Fitting a nanobody to the surface of CutA

How can a binder hold a surface whose chemistry changes every few residues? The site on CutA, a divalent-cation tolerance protein from Comamonadaceae, combined a helix bearing small side chains and an arginine, a loop with exposed backbone, and strands carrying aromatic and acidic groups. None of the nanobodies described here was made or tested, and all structures and binding effects were computed.

The target sequence was: MEDREQLEILTVTTAVGSRPDAEKLARAVIDARLAACVQLDAGLVSIYRWQGQVCEETEIRLTLKTIPEAEPALRTFLGAQHPYDVPQYTCWRAIASPDYAHWVRGEVVMPAGA

The starting nanobody was: EVQLVESGGRLVRTGGSLRLSCAASGFGFIILYNGWFRQAPGKEREVVAAIDARDDLTWHADFVKGRFTISRDNAKNTVYLQMNSLKPEDTAVYYCAARALSETSHPRPPGLYWGQGTQVTVSS

Modelled complex:
Amino acid sequence: MEDREQLEILTVTTAVGSRPDAEKLARAVIDARLAACVQLDAGLVSIYRWQGQVCEETEIRLTLKTIPEAEPALRTFLGAQHPYDVPQYTCWRAIASPDYAHWVRGEVVMPAGA
Amino acid sequence: EVQLVESGGRLVRTGGSLRLSCAASGFGFIILYNGWFRQAPGKEREVVAAIDARDDLTWHADFVKGRFTISRDNAKNTVYLQMNSLKPEDTAVYYCAARALSETSHPRPPGLYWGQGTQVTVSS
């Protein structure tokens, strides 16, 4: 039996302003093998304050399914490619069903640095 | 505002080495991330390497792994791409990119700052 860390996955969320940007970023993450799955949700409305003004914009949410060990590489990858000045990056660990966790771990490739 | 100036691209032979540099200039900013991208004729721009400027954690694309190394000199606000064992397939315009935080940064676009690009040509 795997230990509990083998059953943990990491869920990461971010958002972008257009479908083309969302699809481009999602495919880049998948091609880099930094996540097993990227889910896109349209219809998100974000209300926020910036420099004293309340702003409202539509967005597309990306939800990435990866492993905790890949988080530093994924964060760096997204940080260098995200189309926003101050992009959302939030993450949390979850215990996944064994079959799903194993699939996620099998699809994610840990980069070896330089 | 941040301006990025690349240098170092030139013609080299297969198996050769180059080091690209990208200096960030301006005031009132902190670099958070740097990336190197490349675009070959008729192809889409692709990411080559990335670095977190705060802890120097790096990522490199598989097609350059073991041959290219991204690094930073934080005192000079300069990012480098050391390119070894160059192949003709590495011929492209190489672009430096940065994400910077400043007082004028907005939680939406314009996102990354880009350099003008520097041409690397690897002859057979």

Numbering ran sequentially along each chain, without an antibody scheme. The binder's CDR1, CDR2 and framework met the target helix from P72 to Q81, while CDR3 followed the target loop from H82 to P87 and reached the strands. Each variant was compared with its parent, the best design up to that point.

The first replacement was L57I in CDR2, where leucine rested against target P72. Introduced into the parent, it produced a predicted gain in binding and was carried forward. Isoleucine met the same proline, so the contacts did not explain the gain, though branching nearer the backbone may have improved the fit.

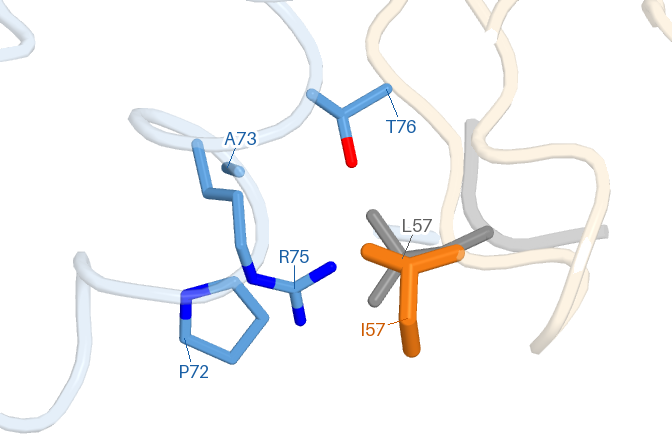
L57I beside target P72, A73, R75 and T76, with the old side chain gray, the new one orange and target residues blue. In every panel, a dashed line is a polar contact in that particular model; the discussion ignores those that don't recur across predictions.

The next variant combined I57V, H106G and G111A. In the parent, I57 touched target P72, H106 lay against target W50, and the backbones of H106 and G111 hydrogen-bonded to target D85 and P83, respectively. The modelled interface was plausibly as stable as before, and the parent stayed. V57 kept its contact, G106 bonded through its backbone to target D85 and V86, and A111 leaned on target P83 and Y84. Binder S105 also gained a bond to target D85, so new interactions may have offset those lost.

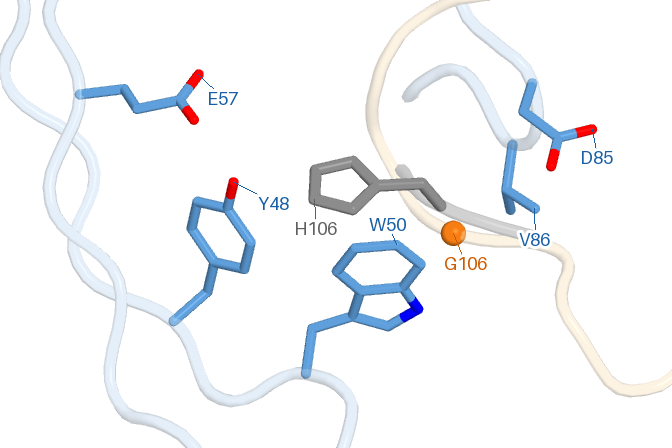
H106G with target Y48, W50, D85 and V86.

L112F put an aromatic ring in place of a CDR3 leucine that sat against target A80 and Q81. In the prediction, this variant seemed to bind less strongly than the parent. Phenylalanine kept only the A80 contact, while binder H106 lost target W50 and D85, and binder P107 lost target Y48. The larger ring probably displaced the neighboring part of CDR3.

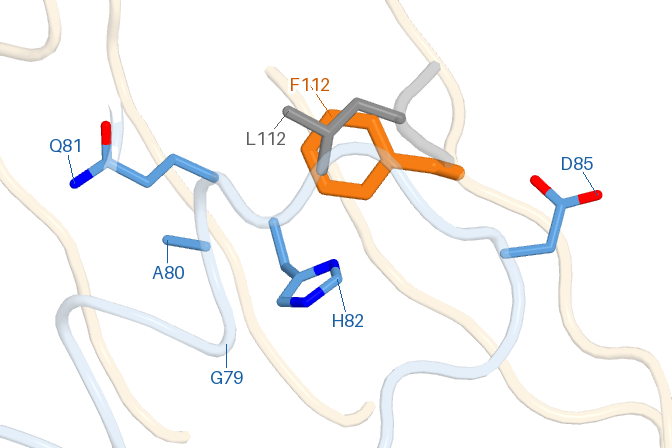
L112F near target G79, A80, Q81 and H82.

T58V, R99H and G111Y came together. Binder T58 only grazed the target, G111 bonded to the backbone of target P83, and R99 hydrogen-bonded to the backbone of target G79, H82 and Y84. In this model, the replacements appeared to leave the binder far worse at binding, and no reliable complex emerged. Histidine may have lacked arginine's reach, or tyrosine may have crowded the target loop, but their effects could not be separated.

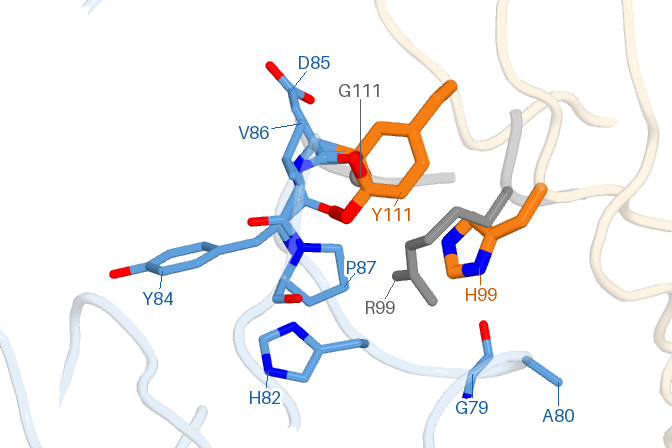
R99H and G111Y with target G79, H82, Y84 and D85.

D52Y and R99K changed the CDR2 aspartate that formed a salt bridge with target R75, along with that same backbone-binding arginine. Once they were made, the predicted interaction was severely undermined. The binder could not be placed with confidence. Lysine kept the positive charge without arginine's broad array of hydrogen-bond donors, but the tyrosine could equally have been responsible.

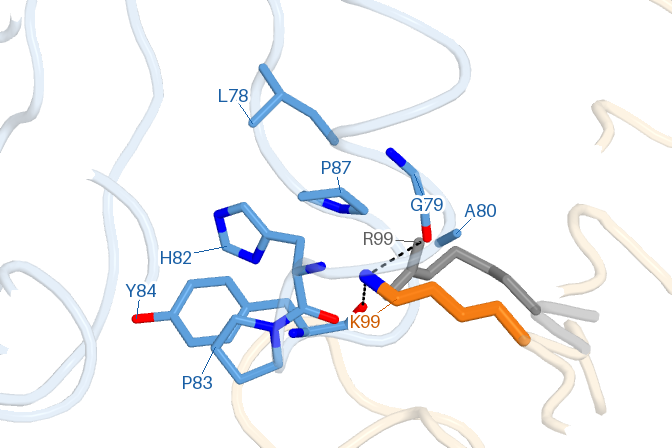
R99K among target G79, H82, Y84 and P87.

Another variant carried Y33V, D52L and P107E. Binder Y33 had covered target T76, G79 and A80, D52 had paired with target R75, and P107 had rested on target Y48 and W50. Compared with the parent, the set was predicted to reduce affinity greatly. There was no dependable structure to inspect, and any of these changes in size or polarity could have spoiled the fit.

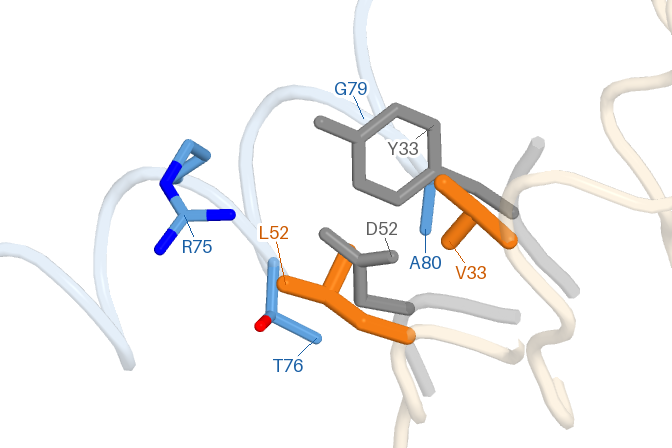
Y33V and D52L facing target R75, T76, G79 and A80.

D52Y was then made alone, replacing the partner of target R75. It produced a large loss in computed binding, with no credible bound arrangement. Tyrosine here was therefore sufficient for a severe loss, perhaps through its bulk, and the earlier pairing could say little about lysine at binder position 99.

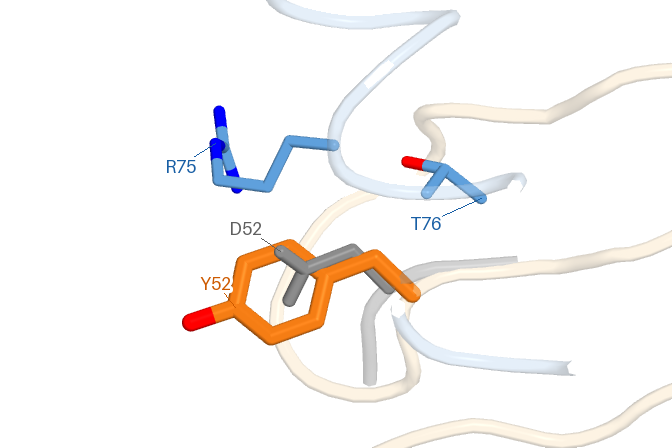
D52Y beside target R75 and T76.

D52I exchanged the same salt-bridging aspartate for a branched hydrocarbon. The modelled interface was plausibly far less stable, and the binder's placement was again uncertain. Since an aromatic and an aliphatic residue had both fared badly, this spot near target R75 seemed unsuited to larger, less polar side chains.

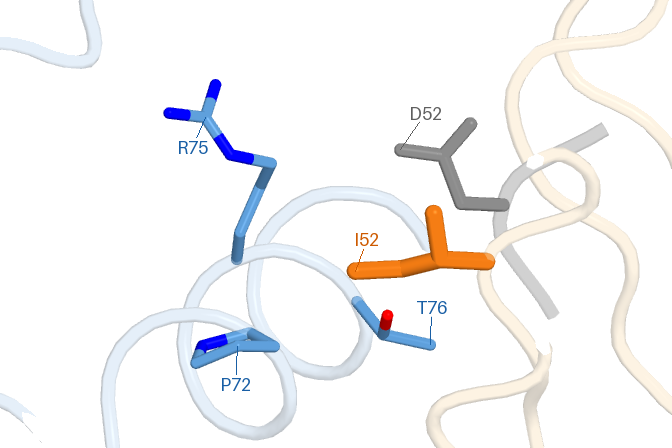
D52I with target P72, R75 and T76.

Y33Q, S105M and H106V altered the binder's tyrosine on the target helix, a serine whose backbone bonded to target W50, and a histidine touching target W50 and D85. The variant seemed, by prediction, to bind far less strongly than the parent. No trustworthy complex was obtained. Losing flat rings against both helix and strand was a possible cause, though no single replacement could be blamed.

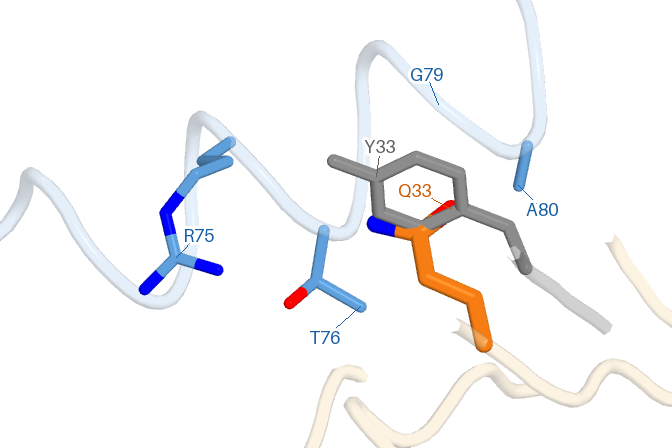
Y33Q opposite target T76, G79 and A80.

P110Y replaced a CDR3 proline that made only glancing contact with target P83 and D85. In this model, it appeared to leave the binder worse at binding. Tyrosine settled against target P83, and binder R108 gained contact with target E59, so the contacts did not account for the loss. Proline's rigid ring may have helped shape the loop.

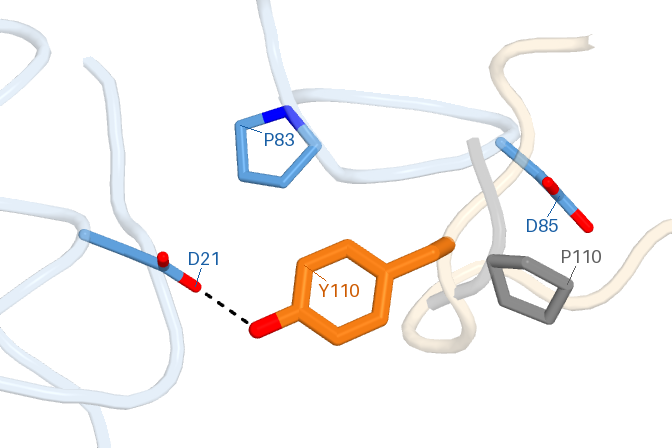
P110Y near target D21, P83 and D85.

D55Q, T58L and P107H were introduced together. Binder D55 had its own salt bridge to target R75, T58 lay at the edge of the interface, and P107 met target Y48 and W50. With these replacements, the computed interaction was badly undermined and had no well-defined geometry. Both the lost charge and the lost proline could have contributed.

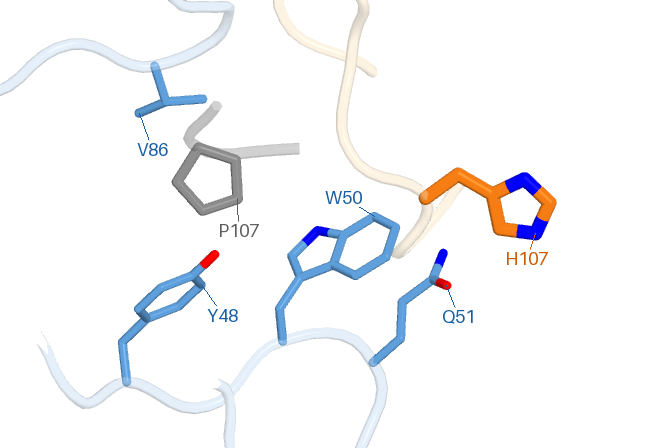
P107H, with the variant laid onto the earlier design's pose, beside target Y48, W50, Q51 and V86.

D52N and P109G neutralized an aspartate paired with target R75 and removed a proline that leaned on target Y84. Compared with the parent, the pair was predicted to enhance affinity, and this variant became the new parent. N52 touched target T76 in place of the salt bridge, G109 merely brushed target D85, and binder P107 gained a backbone hydrogen bond with target V86. Glycine may have let CDR3 settle differently, although neither replacement was isolated. The salt bridge was evidently dispensable in this setting, suggesting that small size and polarity mattered more than charge at position 52.

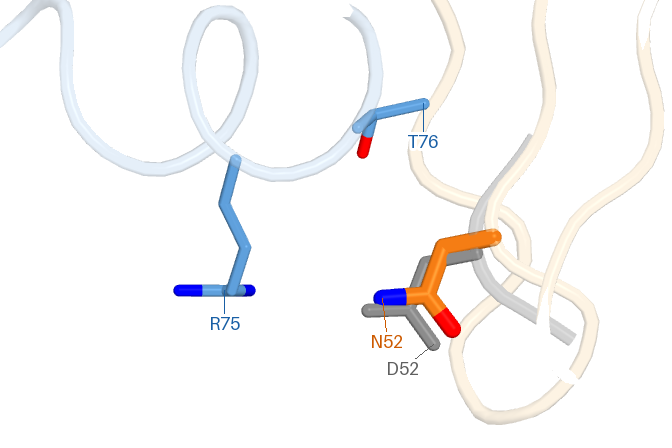
D52N beside target R75 and T76.

N52D, D56G and I57V all fell in CDR2, where N52 touched target T76, D56 had no lasting target contact, and I57 met target P72. Introduced into the parent, they produced a predicted gain in binding, and all were carried forward alongside G109. D52 regained the salt bridge to target R75, V57 stayed on target P72, and G56 still had no steady partner. The restored charge pair or an easier turn at glycine might have helped, but the credit could not be divided.

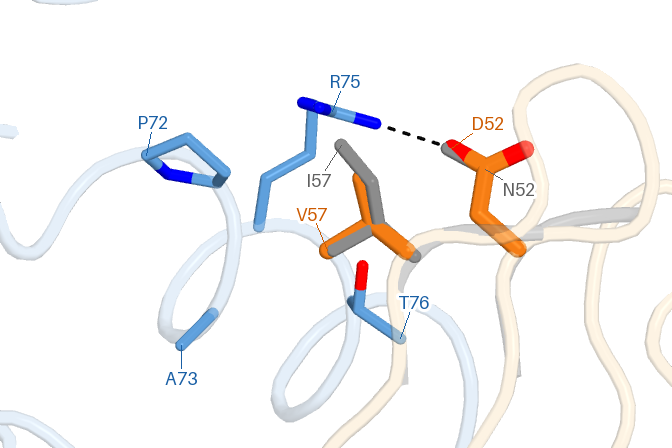
I57V and N52D with target P72, A73, R75 and T76.

V57Y and G111L enlarged the valine on target P72 and the glycine whose backbone now bonded to target D85. The modelled interface was plausibly much less stable. Y57 reached target P72 and A73, but L111 lost the hydrogen bond and only skimmed the target loop. Although binder R108 gained contacts with target Y48 and E59, binder Y33 lost target A80 and P107 lost its bond to target V86. Added bulk at either position may have shifted the binder.

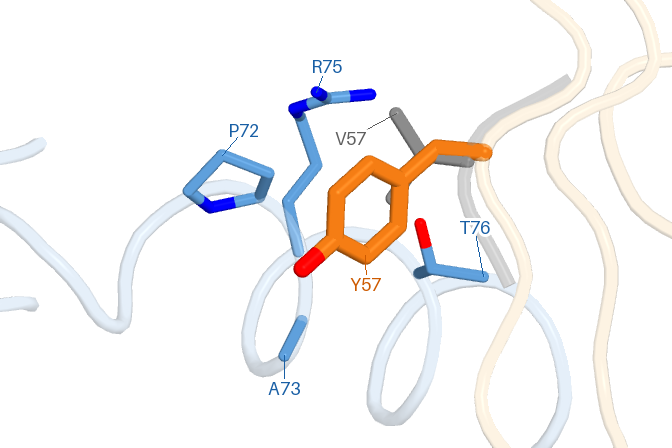
V57Y near target P72, A73, R75 and T76.

T58W, S105K and G111P followed. Binder T58 had lightly touched target A73, T76 and G113, while S105 and G111 both engaged target D85. It seemed from the prediction that this variant bound far less strongly than the parent. W58 spread over target A112 to A114, K105 stayed against target D85, and P111 met target H82 to Y84. However, the backbone bonds from binder positions 106 and 111 to target D85 disappeared. Proline, with its restricted backbone and missing amide hydrogen, was a reasonable but unproven suspect.

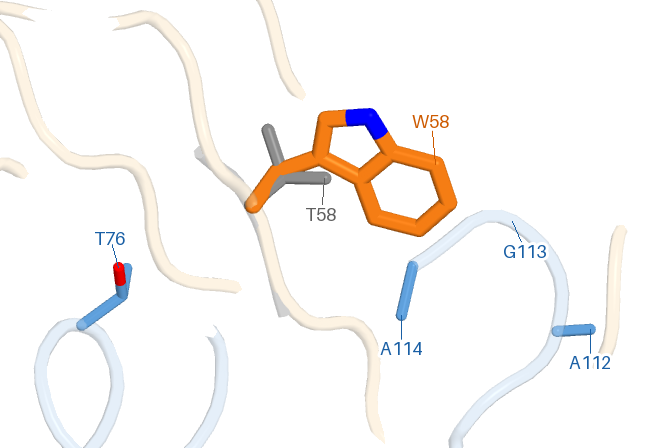
T58W with target T76, A112, G113 and A114.

R99D, L101F and G111L changed the arginine bonded to target G79, H82 and Y84, a leucine just reaching target V86, and the glycine bonded to target D85. In this model, they appeared to leave the binder much worse at binding, with no convincing placement. A short acid would be ill suited to the backbone carbonyls that attract arginine, though crowding by the other replacements was also possible.

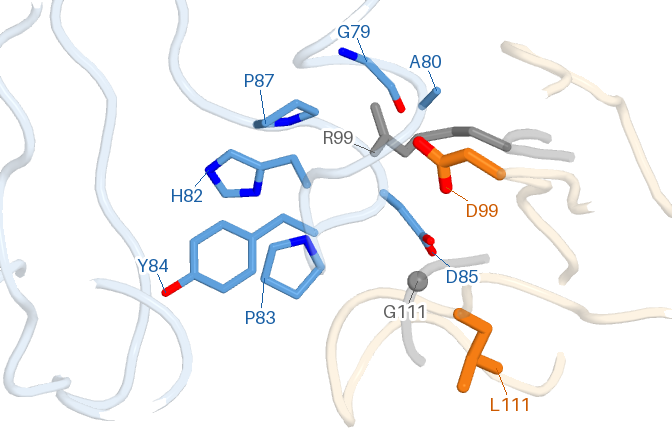
R99D and G111L among target G79, H82, Y84 and D85.

T58L and R99E replaced the peripheral threonine and reversed the charge of the arginine that held the target backbone. Once they were made, the predicted interaction was greatly weakened, and the complex was too uncertain to interpret. Glutamate was longer than aspartate but likewise lacked arginine's hydrogen-bond donors. That seemed the likelier cause, although a contribution from leucine was not excluded.

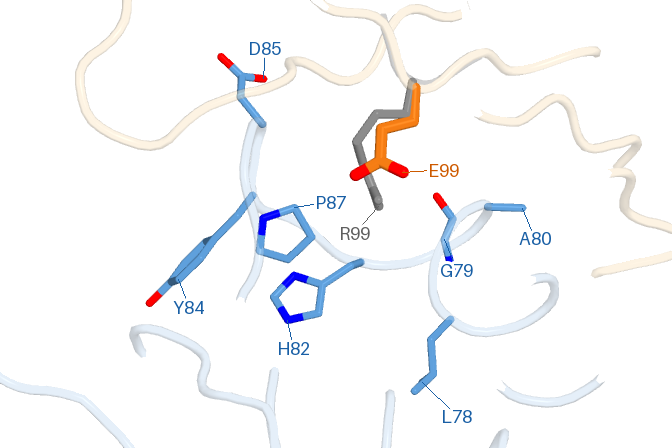
R99E, with the variant laid onto the earlier design's pose, near target G79, H82, Y84 and D85.

R108P replaced a CDR3 arginine that formed a salt bridge with target E57 and a hydrogen bond with target Y84. Compared with the parent, it was predicted to reduce affinity sharply. Proline found no stable partner, and binder S105 and H106 lost their hold on target D85. New contacts from other CDR3 residues to target Q51, D85 and V86 did not compensate. The replacement probably both removed an anchor and reshaped the loop.

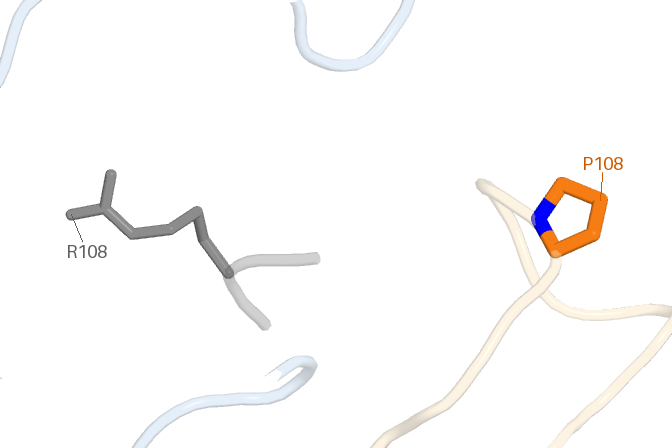
R108P, with the old binder laid onto the new pose and no target residue near enough to be drawn.

The best design overall was the variant produced by N52D, D56G and I57V. It differed from the start by D56G, L57V and P109G, and it was predicted to bind far better, with a confidently modelled interface.

Its sequence was: EVQLVESGGRLVRTGGSLRLSCAASGFGFIILYNGWFRQAPGKEREVVAAIDARDGVTWHADFVKGRFTISRDNAKNTVYLQMNSLKPEDTAVYYCAARALSETSHPRGPGLYWGQGTQVTVSS

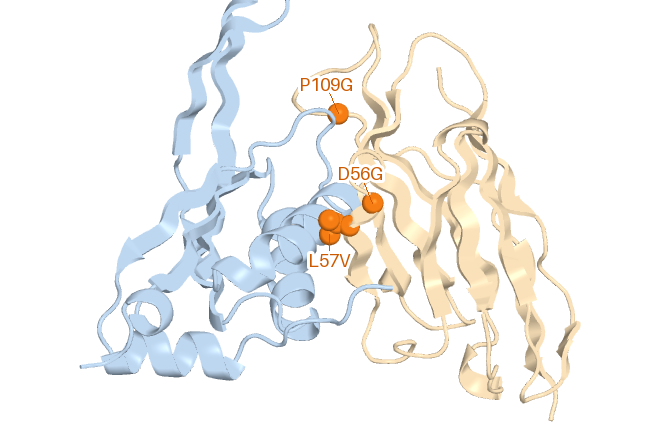
The whole final complex, with the target pale blue, the binder pale orange and the side chains that differ from the start as orange spheres.

Along the target helix, the predictions favored a small polar residue at binder position 52, with D52 and D55 both pairing with target R75 in the best design, and a compact branched residue, isoleucine or valine, at 57 against target P72. Binder Y33 supplied a flat ring over the helix, and leucine suited position 112 better than phenylalanine. Binder F37, V47, A50 and W59 completed this largely nonpolar face but were never varied.

Along the target loop and strands, the predictions favored arginine at binder position 108, reaching target E57 and Y84, and at 99, donating hydrogen bonds to the target backbone, although R99 was only ever changed in combination. The favored CDR3 kept P107 against target Y48 and W50, proline at 110, and glycine at 109 and 111, with alanine at 111 tolerated in one combination. The choices to avoid were large or greasy residues at 52, the loss of either arginine, and probably bulk or proline at 111. In these models, extra contact from a larger side chain was a poor trade whenever the backbone hydrogen bonds between CDR3 and the target loop were lost.